A tryptophan on one helix of the target, a bacterial KaiB domain-containing protein, is the most distinctive residue of the site examined here. The site also includes nonpolar side chains and a polar patch formed by an asparagine, a serine and a threonine. All structures and binding outcomes below are computed, and none has been measured.

Target sequence: MTPNATIELRLYKAGNAPNSVRAVANALALCNEHGQTQQCELEIIDVLEYPWRALQDGVLVTPTLLRIRPKPTVRVIGDLSERNTVLVALDMA

Starting minibinder, 88 residues: SELKEEIQNEGLAKDPEVGIKFFAEKSDEILNYMKENGISEDIISKVKKALDTHKELKENGIYKDVGGLDVAAAPIVLYKILKEIVNQ

Here is the predicted structure of the unmutated complex.
């Protein structure tokens, strides 16, 4: 049994800030579309509610999307509006 | 201590410019405070990395960036964490 096809994503946002709202929508769409060919897990974390999670992951700007699995960890900063660029950065294209 | 009083200052929470300056200028004092108060090495290491990253972001003008970033998240995160440590 292997979860090697599973993509684990973590999105850090800041409340209802405009770029965070866009990033959430874009990350959900990304994971939903990719989930048709690979399992995609997305966790959305508000740094205003969970500052220790942000510290643990070294996230100090929002929005920031992390690919936790597969290793190595990948970081994509911004609202994720450039879909193809984001997919290439995450090796999901 | 003076650092404890500064962290409890409401201005840090409400004025992004105050928080940005404070965490860039007081990083050594913050780290020493944590060492003196028995905070674990693991947490101190993470806070040090966060403070170093914050200084880089400030120096490079990223906090004034309007291209897809929310403003001033780093000092808010640092403030919330240190307030918890100070008030424990």
């Amino acid at each position: 049994m292997t979860p090697n096809a599973t993509i684990e994503l973590r999105l850090y946002k800041a409340g209802n800030a405009p770029n965070s709202v866009r990033a959430v929508a874009n990350a959900l769409a990304l994971c939903n579309e990719h989930g048709q060919t690979q399992q995609c897990e997305l966790e959305i974390i508000d740094v205003l509610e969970y500052p220790w999670r942000a510290l643990q992951d070294g996230v100090l700007v929002t929005p920031t999307l992390l690919r936790i699995r597969p290793k190595p960890t990948v970081r994509v900063i911004g609202d994720l509006s450039e879909r193809n660029t984001v997919l290439v950065a995450l090796d999901m294209a | 201590s003076e650092l404890k009083e500064e962290i409890q200052n409401e201005g840090l929470a409400k004025d992004p410019e105050v928080g940005i300056k404070f965490f860039a200028e007081k990083s050594d004092e913050i780290l020493n405070y944590m060492k003196e108060n028995g905070i674990s090495e693991d947490i101190i290491s993470k806070v040090k990395k966060a403070l170093d990253t914050h200084k880089e972001l400030k120096e490079n003008g990223i906090y004034k960036d309007v291209g897809g970033l929310d403003v001033a998240a780093a000092p808010i995160v640092l403030y919330k964490i240190l307030k918890e440590i100070v008030n424990q």

The binder's fourth and fifth helices cover the tryptophan, Trp52, along with target Leu48, Pro51, Leu55 and Leu60. The loop between these helices reaches target Asn19, Ser20 and Thr62. Each variant is made from and compared with the baseline, the best design so far, which is initially the starting sequence.

Ile81Leu alters a residue of the binder's fifth helix that rests against target Pro51, Trp52 and Leu55. The mutation is expected to reduce affinity and is not kept. The variant has no reliably modelled complex, so its contacts are unknown. Leucine matches isoleucine in size but branches farther from the backbone, which suggests that shape matters here in addition to hydrophobicity.

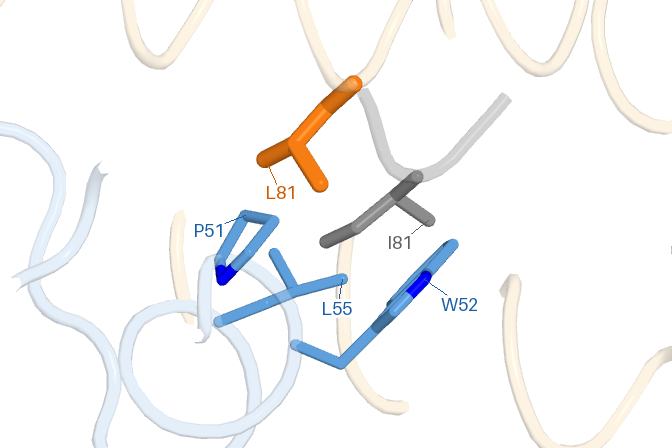
Ile81Leu is shown with target Pro51, Trp52 and Leu55, with the old side chain in gray, the new one in orange and target residues in blue. Throughout, dashed lines are the polar contacts of just the one model drawn; some don't hold up in repeat predictions, and the text doesn't count them.

Glu84Met replaces a glutamate, one turn farther along, that both hydrogen-bonds to target Trp52 and lies against it. The predicted effect is negative, and glutamate stays. No dependable binding geometry emerges. Methionine is a poor hydrogen-bond acceptor, so it probably cannot stand in for a carboxylate beside the indole NH.

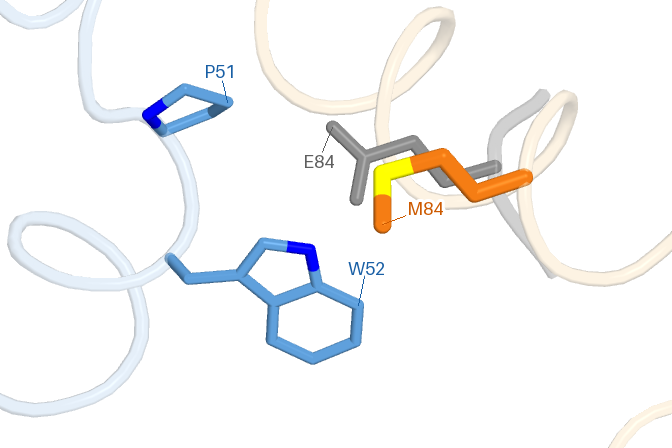
Glu84Met is overlaid on the baseline pose beside target Pro51 and Trp52.

Glu84Ala cuts the same partner of target Trp52 back to a methyl group. This is computed to be unfavorable, leaving the baseline unchanged. The binder's placement is again uncertain. With both a long and a short nonpolar replacement faring worse, loss of the hydrogen bond is a plausible common cause.

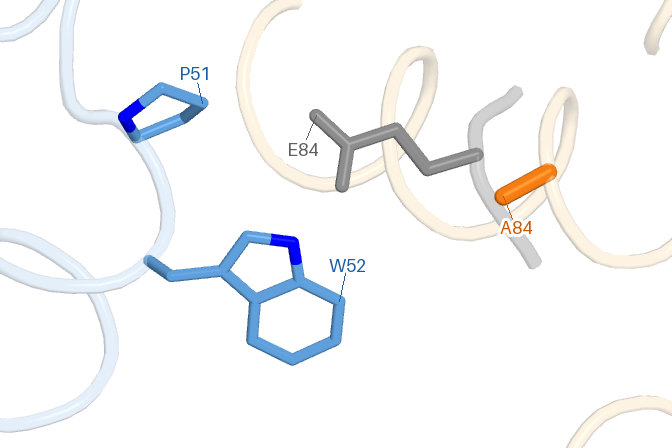
Glu84Ala is superimposed on the baseline pose with target Pro51 and Trp52.

Ala73Ile enlarges a residue near the start of the fifth helix that touches target Thr62. It is expected to hurt, and alanine is retained. The prediction does not settle on a bound arrangement. A branched side chain may be too bulky where this helix comes close to the target's loop.

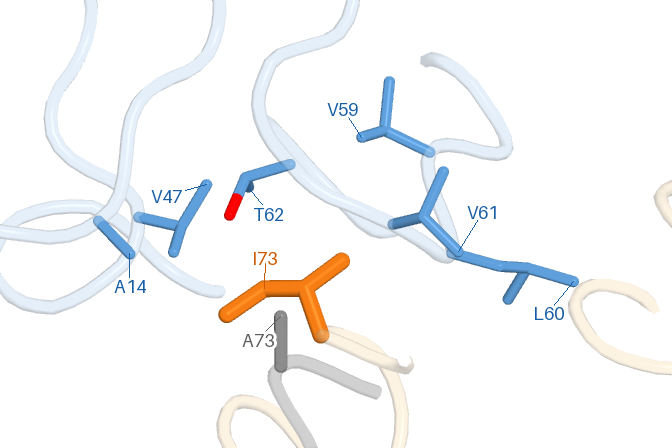
Ala73Ile appears among target Ala14, Val47, Val59, Leu60, Val61 and Thr62.

Ile76Lys and Glu84Asp come together in the fifth helix, where Ile76 contacts target Leu48 and Glu84 hydrogen-bonds to target Trp52. Predicted affinity increases greatly, and this variant becomes the baseline. Lys76 still lies against Leu48, and Asp84 keeps both the bond and the packing with Trp52. Elsewhere, binder Ala50 leaves target Leu60, binder Ala74 loses its backbone hydrogen bond to that residue, and binder Leu69 leaves target Ile77. These contacts do not explain the gain, and neither mutation can be credited alone. Lysine may suit a partly exposed position by offering a nonpolar stem with a charged tip, while the shorter aspartate may hold its bond with less flexibility.

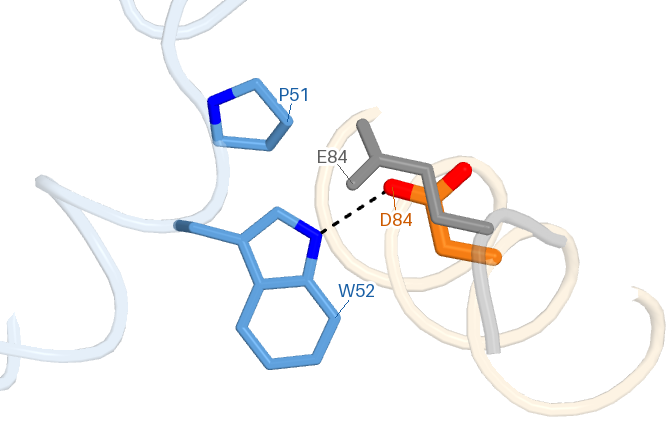
Glu84Asp is shown next to target Pro51 and Trp52.

Leu57Glu puts an acid in the fourth helix, at a leucine that only grazes target Val61. The mutation is expected to reduce affinity sharply and is discarded. No trustworthy pose is obtained, and so slight a contact hardly accounts for the size of the effect. A charge near the nonpolar valine may be costly, or the leucine may support the binder's own fold.

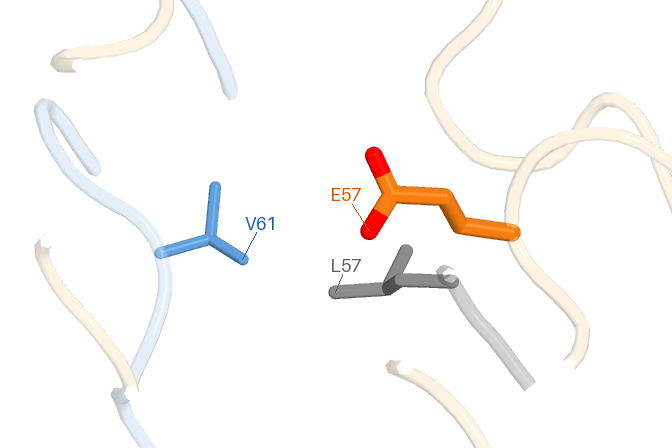
Leu57Glu is shown with target Val61.

Asp70Arg is paired with Ala74Asp. In the baseline, the binder's loop residue Asp70 hydrogen-bonds to target Ser20 and Thr62, pairs its backbone with that of Thr62, and touches target Ala14 and Ala17, while binder Ala74 sits against target Leu60. The predicted effect is strongly negative, so neither mutation is kept. The complex cannot be modelled with confidence. Arginine reverses the charge and cannot accept hydrogen bonds as aspartate does, and the new Asp74 brings a charge to a nonpolar contact, so either could be responsible.

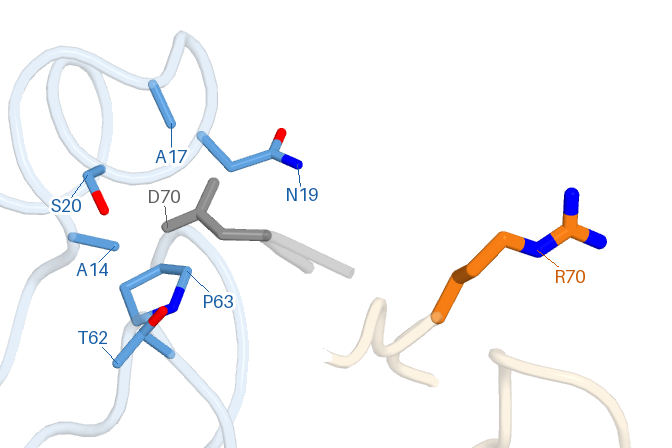
Asp70Arg is laid onto the baseline pose among target Ala14, Ala17, Asn19, Ser20, Thr62 and Pro63.

Lys76Ile with Asp84Val restores isoleucine opposite target Leu48 and replaces the acid bonded to target Trp52. The combination is computed to be highly unfavorable, and the baseline stands. Its binding mode is unresolved. Valine's inability to form a side-chain hydrogen bond fits the earlier results at position 84, although the reversion at position 76 may also contribute.

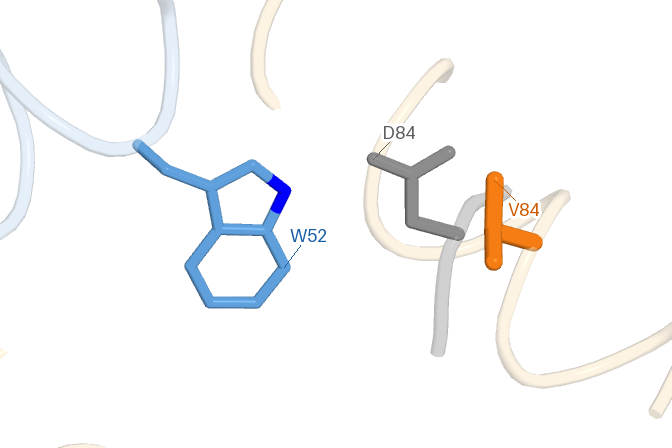
Asp84Val is overlaid on the baseline pose beside target Trp52.

Lys46Phe and Lys76Met exchange two binder lysines for nonpolar residues. Lys46 lies along target Leu55 and Gln56, and Lys76 along target Leu48. Predicted affinity decreases steeply, and both lysines remain. There is no reliable structure from which to read new contacts. These positions may benefit from a charged group facing solvent, but their separate effects are unknown.

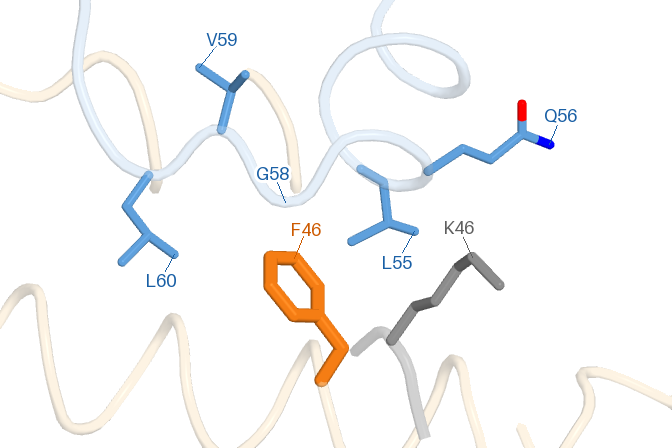
Lys46Phe appears with target Leu55, Gln56, Gly58, Val59 and Leu60.

Asp70Met and Ile85Glu change the loop aspartate bonded to target Ser20 and Thr62 and an isoleucine that leans on target Trp52. Together they are expected to hurt substantially and are not carried forward. The binder is not placed with any certainty. The likely problem is a mismatch at one or both positions, with a nonpolar chain facing hydroxyl groups and a charge replacing a hydrophobic contact.

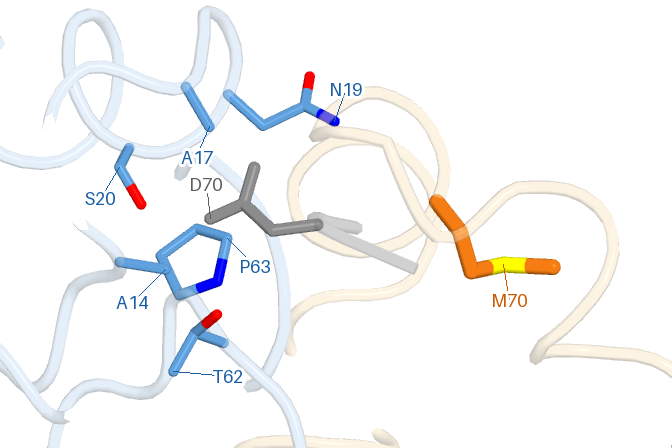
Asp70Met is superimposed on the baseline pose with target Ala14, Ala17, Asn19, Ser20, Thr62 and Pro63.

Asp65Asn neutralizes a binder loop residue that has no consistent contact with the target. Predicted affinity is essentially unchanged, and the baseline keeps aspartate. Asparagine likewise finds no lasting partner, suggesting that this charge matters little to the interface.

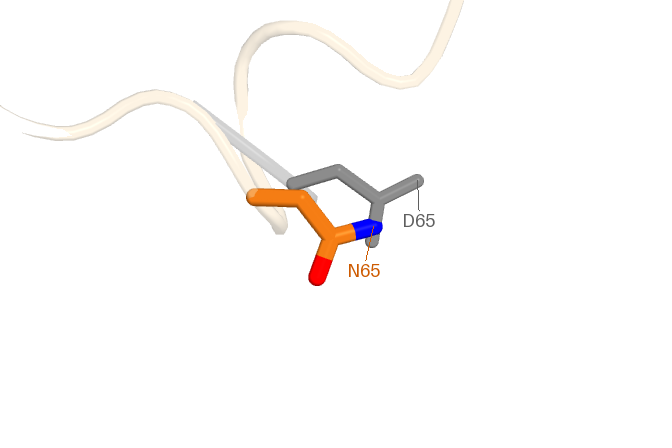
Asp65Asn is shown with no target residue near enough to draw.

Ile85Val removes one carbon from a side chain that rests on target Trp52. The change is computed to be unfavorable and is dropped. Valine still reaches the tryptophan, but it probably covers less of the broad ring.

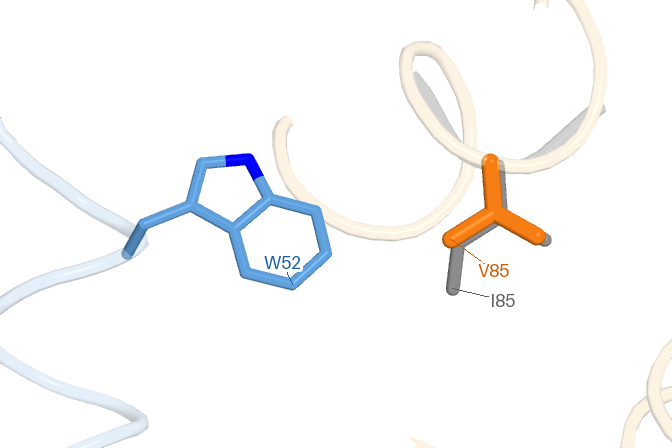
Ile85Val is shown against target Trp52.

Asp70Tyr and Ile81Val alter, respectively, the partner of target Ser20 and Thr62 and the residue nestled among target Pro51, Trp52 and Leu55. The pair is expected to reduce affinity and is not adopted. Tyr70 lies against target Val61 and Ile77 and makes none of the aspartate's hydrogen bonds, whereas Val81 keeps the isoleucine's partners. Binder Ala73 and Val77 gain contacts with target Val61 and Ala54, respectively. Binder Ala74 recovers its backbone bond to target Leu60, while binder Leu78 loses touch with that residue. The added contacts apparently do not offset the missing polar bonds, the smaller side chain at position 81, or both.

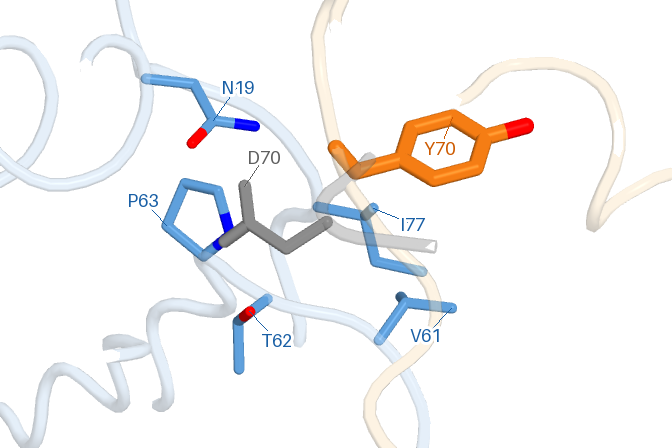
Asp70Tyr is shown with target Asn19, Val61, Thr62, Pro63 and Ile77, with the baseline binder laid onto the variant's pose.

Asn60Ala changes a residue of the binder's fourth helix that makes no persistent target contact. The predicted effect is positive, and the mutation joins the baseline. Alanine does not engage the target either, so contacts offer no explanation. It favors helical structure more than asparagine does and may stabilize this part of the binder.

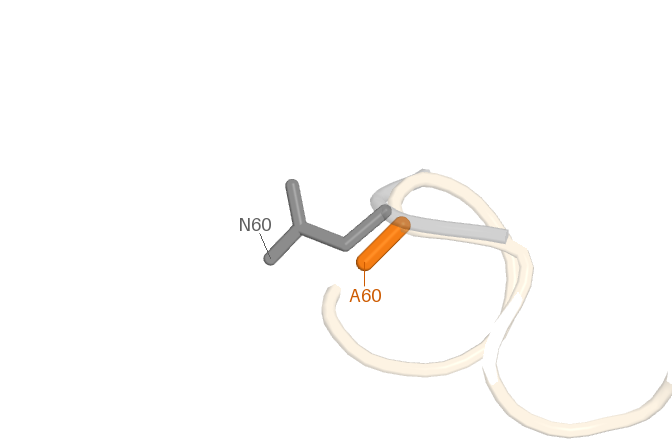
Asn60Ala is shown in the binder, with no target residue within drawing range.

Thr53Phe introduces an aromatic ring into the fourth helix, where threonine touches target Leu60. It is expected to enhance affinity and is carried forward. Phe53 keeps the Leu60 contact and extends to target Val61. The larger, nonpolar side chain probably covers these adjacent aliphatic residues better than a small, polar one can.

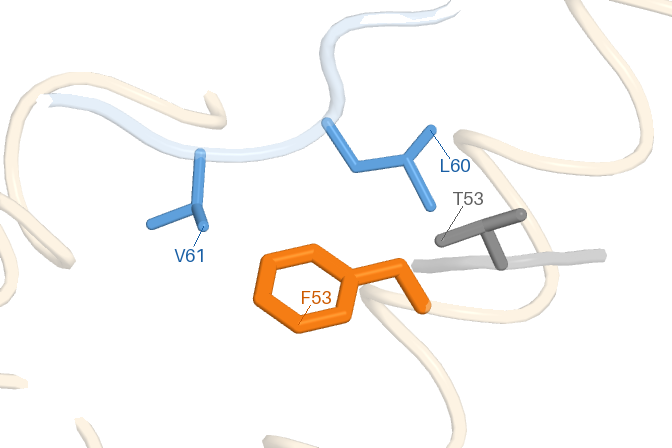
Thr53Phe appears beside target Leu60 and Val61.

Asp65Pro and Leu69Pro place two prolines in the binder's loop. In the current baseline, Asp65 just brushes target Asn19, while Leu69 bonds to Asn19 through its backbone and contacts target Val61. Predicted affinity decreases, and the loop stays as it was. Pro65 has no stable target partner, and Pro69 meets target Val61 and Ile77 but lacks the Asn19 bond. The neighboring binder Asp70 also loses its side-chain bonds to target Ser20 and Thr62 and its contact with target Ala14. Proline restricts the backbone and has no amide hydrogen, so one or both mutations may distort the loop that positions Asp70.

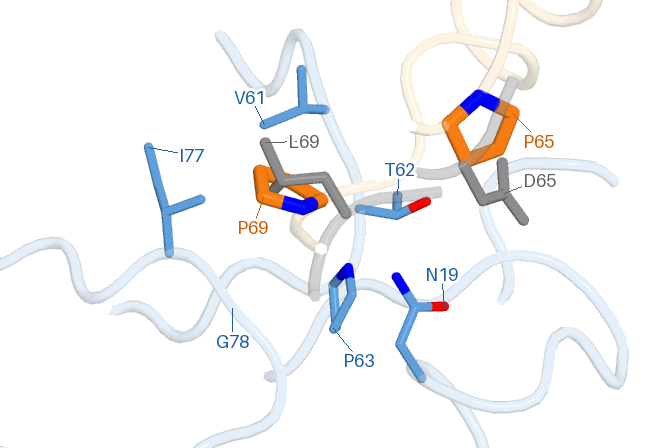
Leu69Pro and Asp65Pro are shown with target Asn19, Val61, Thr62, Pro63, Ile77 and Gly78.

Asp70Trp and Lys80Val replace the aspartate bonded to target Ser20 and Thr62 and a fifth-helix lysine that spans target Leu48 and Pro51. This variant is computed to be very unfavorable and is set aside. Trp70 touches target Ala14, Ala17 and Leu48 and preserves the backbone pairing with Thr62, but the side-chain hydrogen bonds are gone. Val80 reaches only Pro51. The backbone bond to target Asn19 shifts from binder Leu69 to Gly68, and Leu69 picks up target Ile77. Lost polar bonds would fit the other results at position 70, though the shorter reach of Val80 may share the blame.

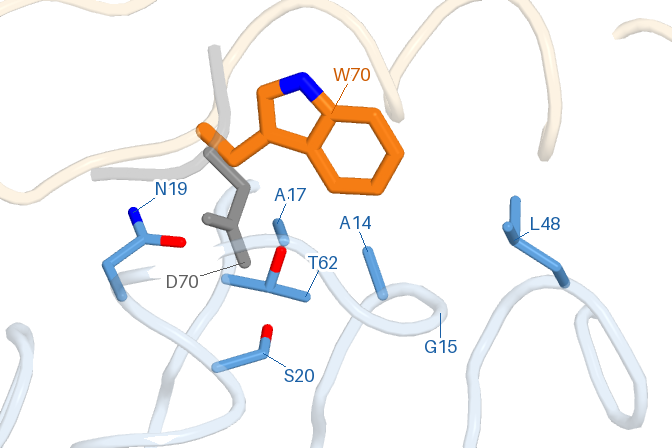
Asp70Trp appears among target Ala14, Gly15, Ala17, Asn19, Ser20, Leu48 and Thr62.

The best design overall carries Thr53Phe, Asn60Ala, Ile76Lys and Glu84Asp. Its interface is modelled with confidence, and its predicted binding is far better than that of the starting design.

Final sequence: SELKEEIQNEGLAKDPEVGIKFFAEKSDEILNYMKENGISEDIISKVKKALDFHKELKEAGIYKDVGGLDVAAAPKVLYKILKDIVNQ

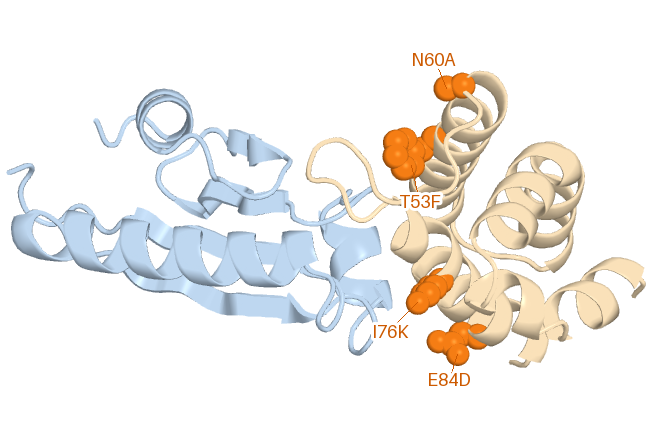
The final complex is shown with the target in pale blue, the binder in pale orange and the side chains that differ from the start as orange spheres.

The predictions favor a binder that surrounds target Trp52 with well-fitted aliphatic side chains and offers it a hydrogen-bond acceptor. Isoleucine is preferred at binder positions 81 and 85, and an acid at 84, with the best result coming from Asp84 together with Lys76. Binder Ile43, Val47 and Val77 complete this nonpolar surface but are not varied here. Lysines at 46, 76 and 80 lie against target Leu55 or Leu48 and belong to the favored pattern, although each is tested only alongside another mutation. Phenylalanine at 53 suits target Leu60 and Val61, and alanine at binder position 60 is expected to help without a steady target contact.

At the polar patch, the predictions favor binder Asp70 bonded to target Ser20 and Thr62, with the backbone of binder Leu69 bonded to target Asn19. Every variant that replaces Asp70 ranks lower, though each also carries a second mutation. The computed results argue against nonpolar residues at 84, even conservative swaps of the isoleucines at 81 and 85, added bulk at 73, an acid in place of Leu57, and paired prolines in the binding loop.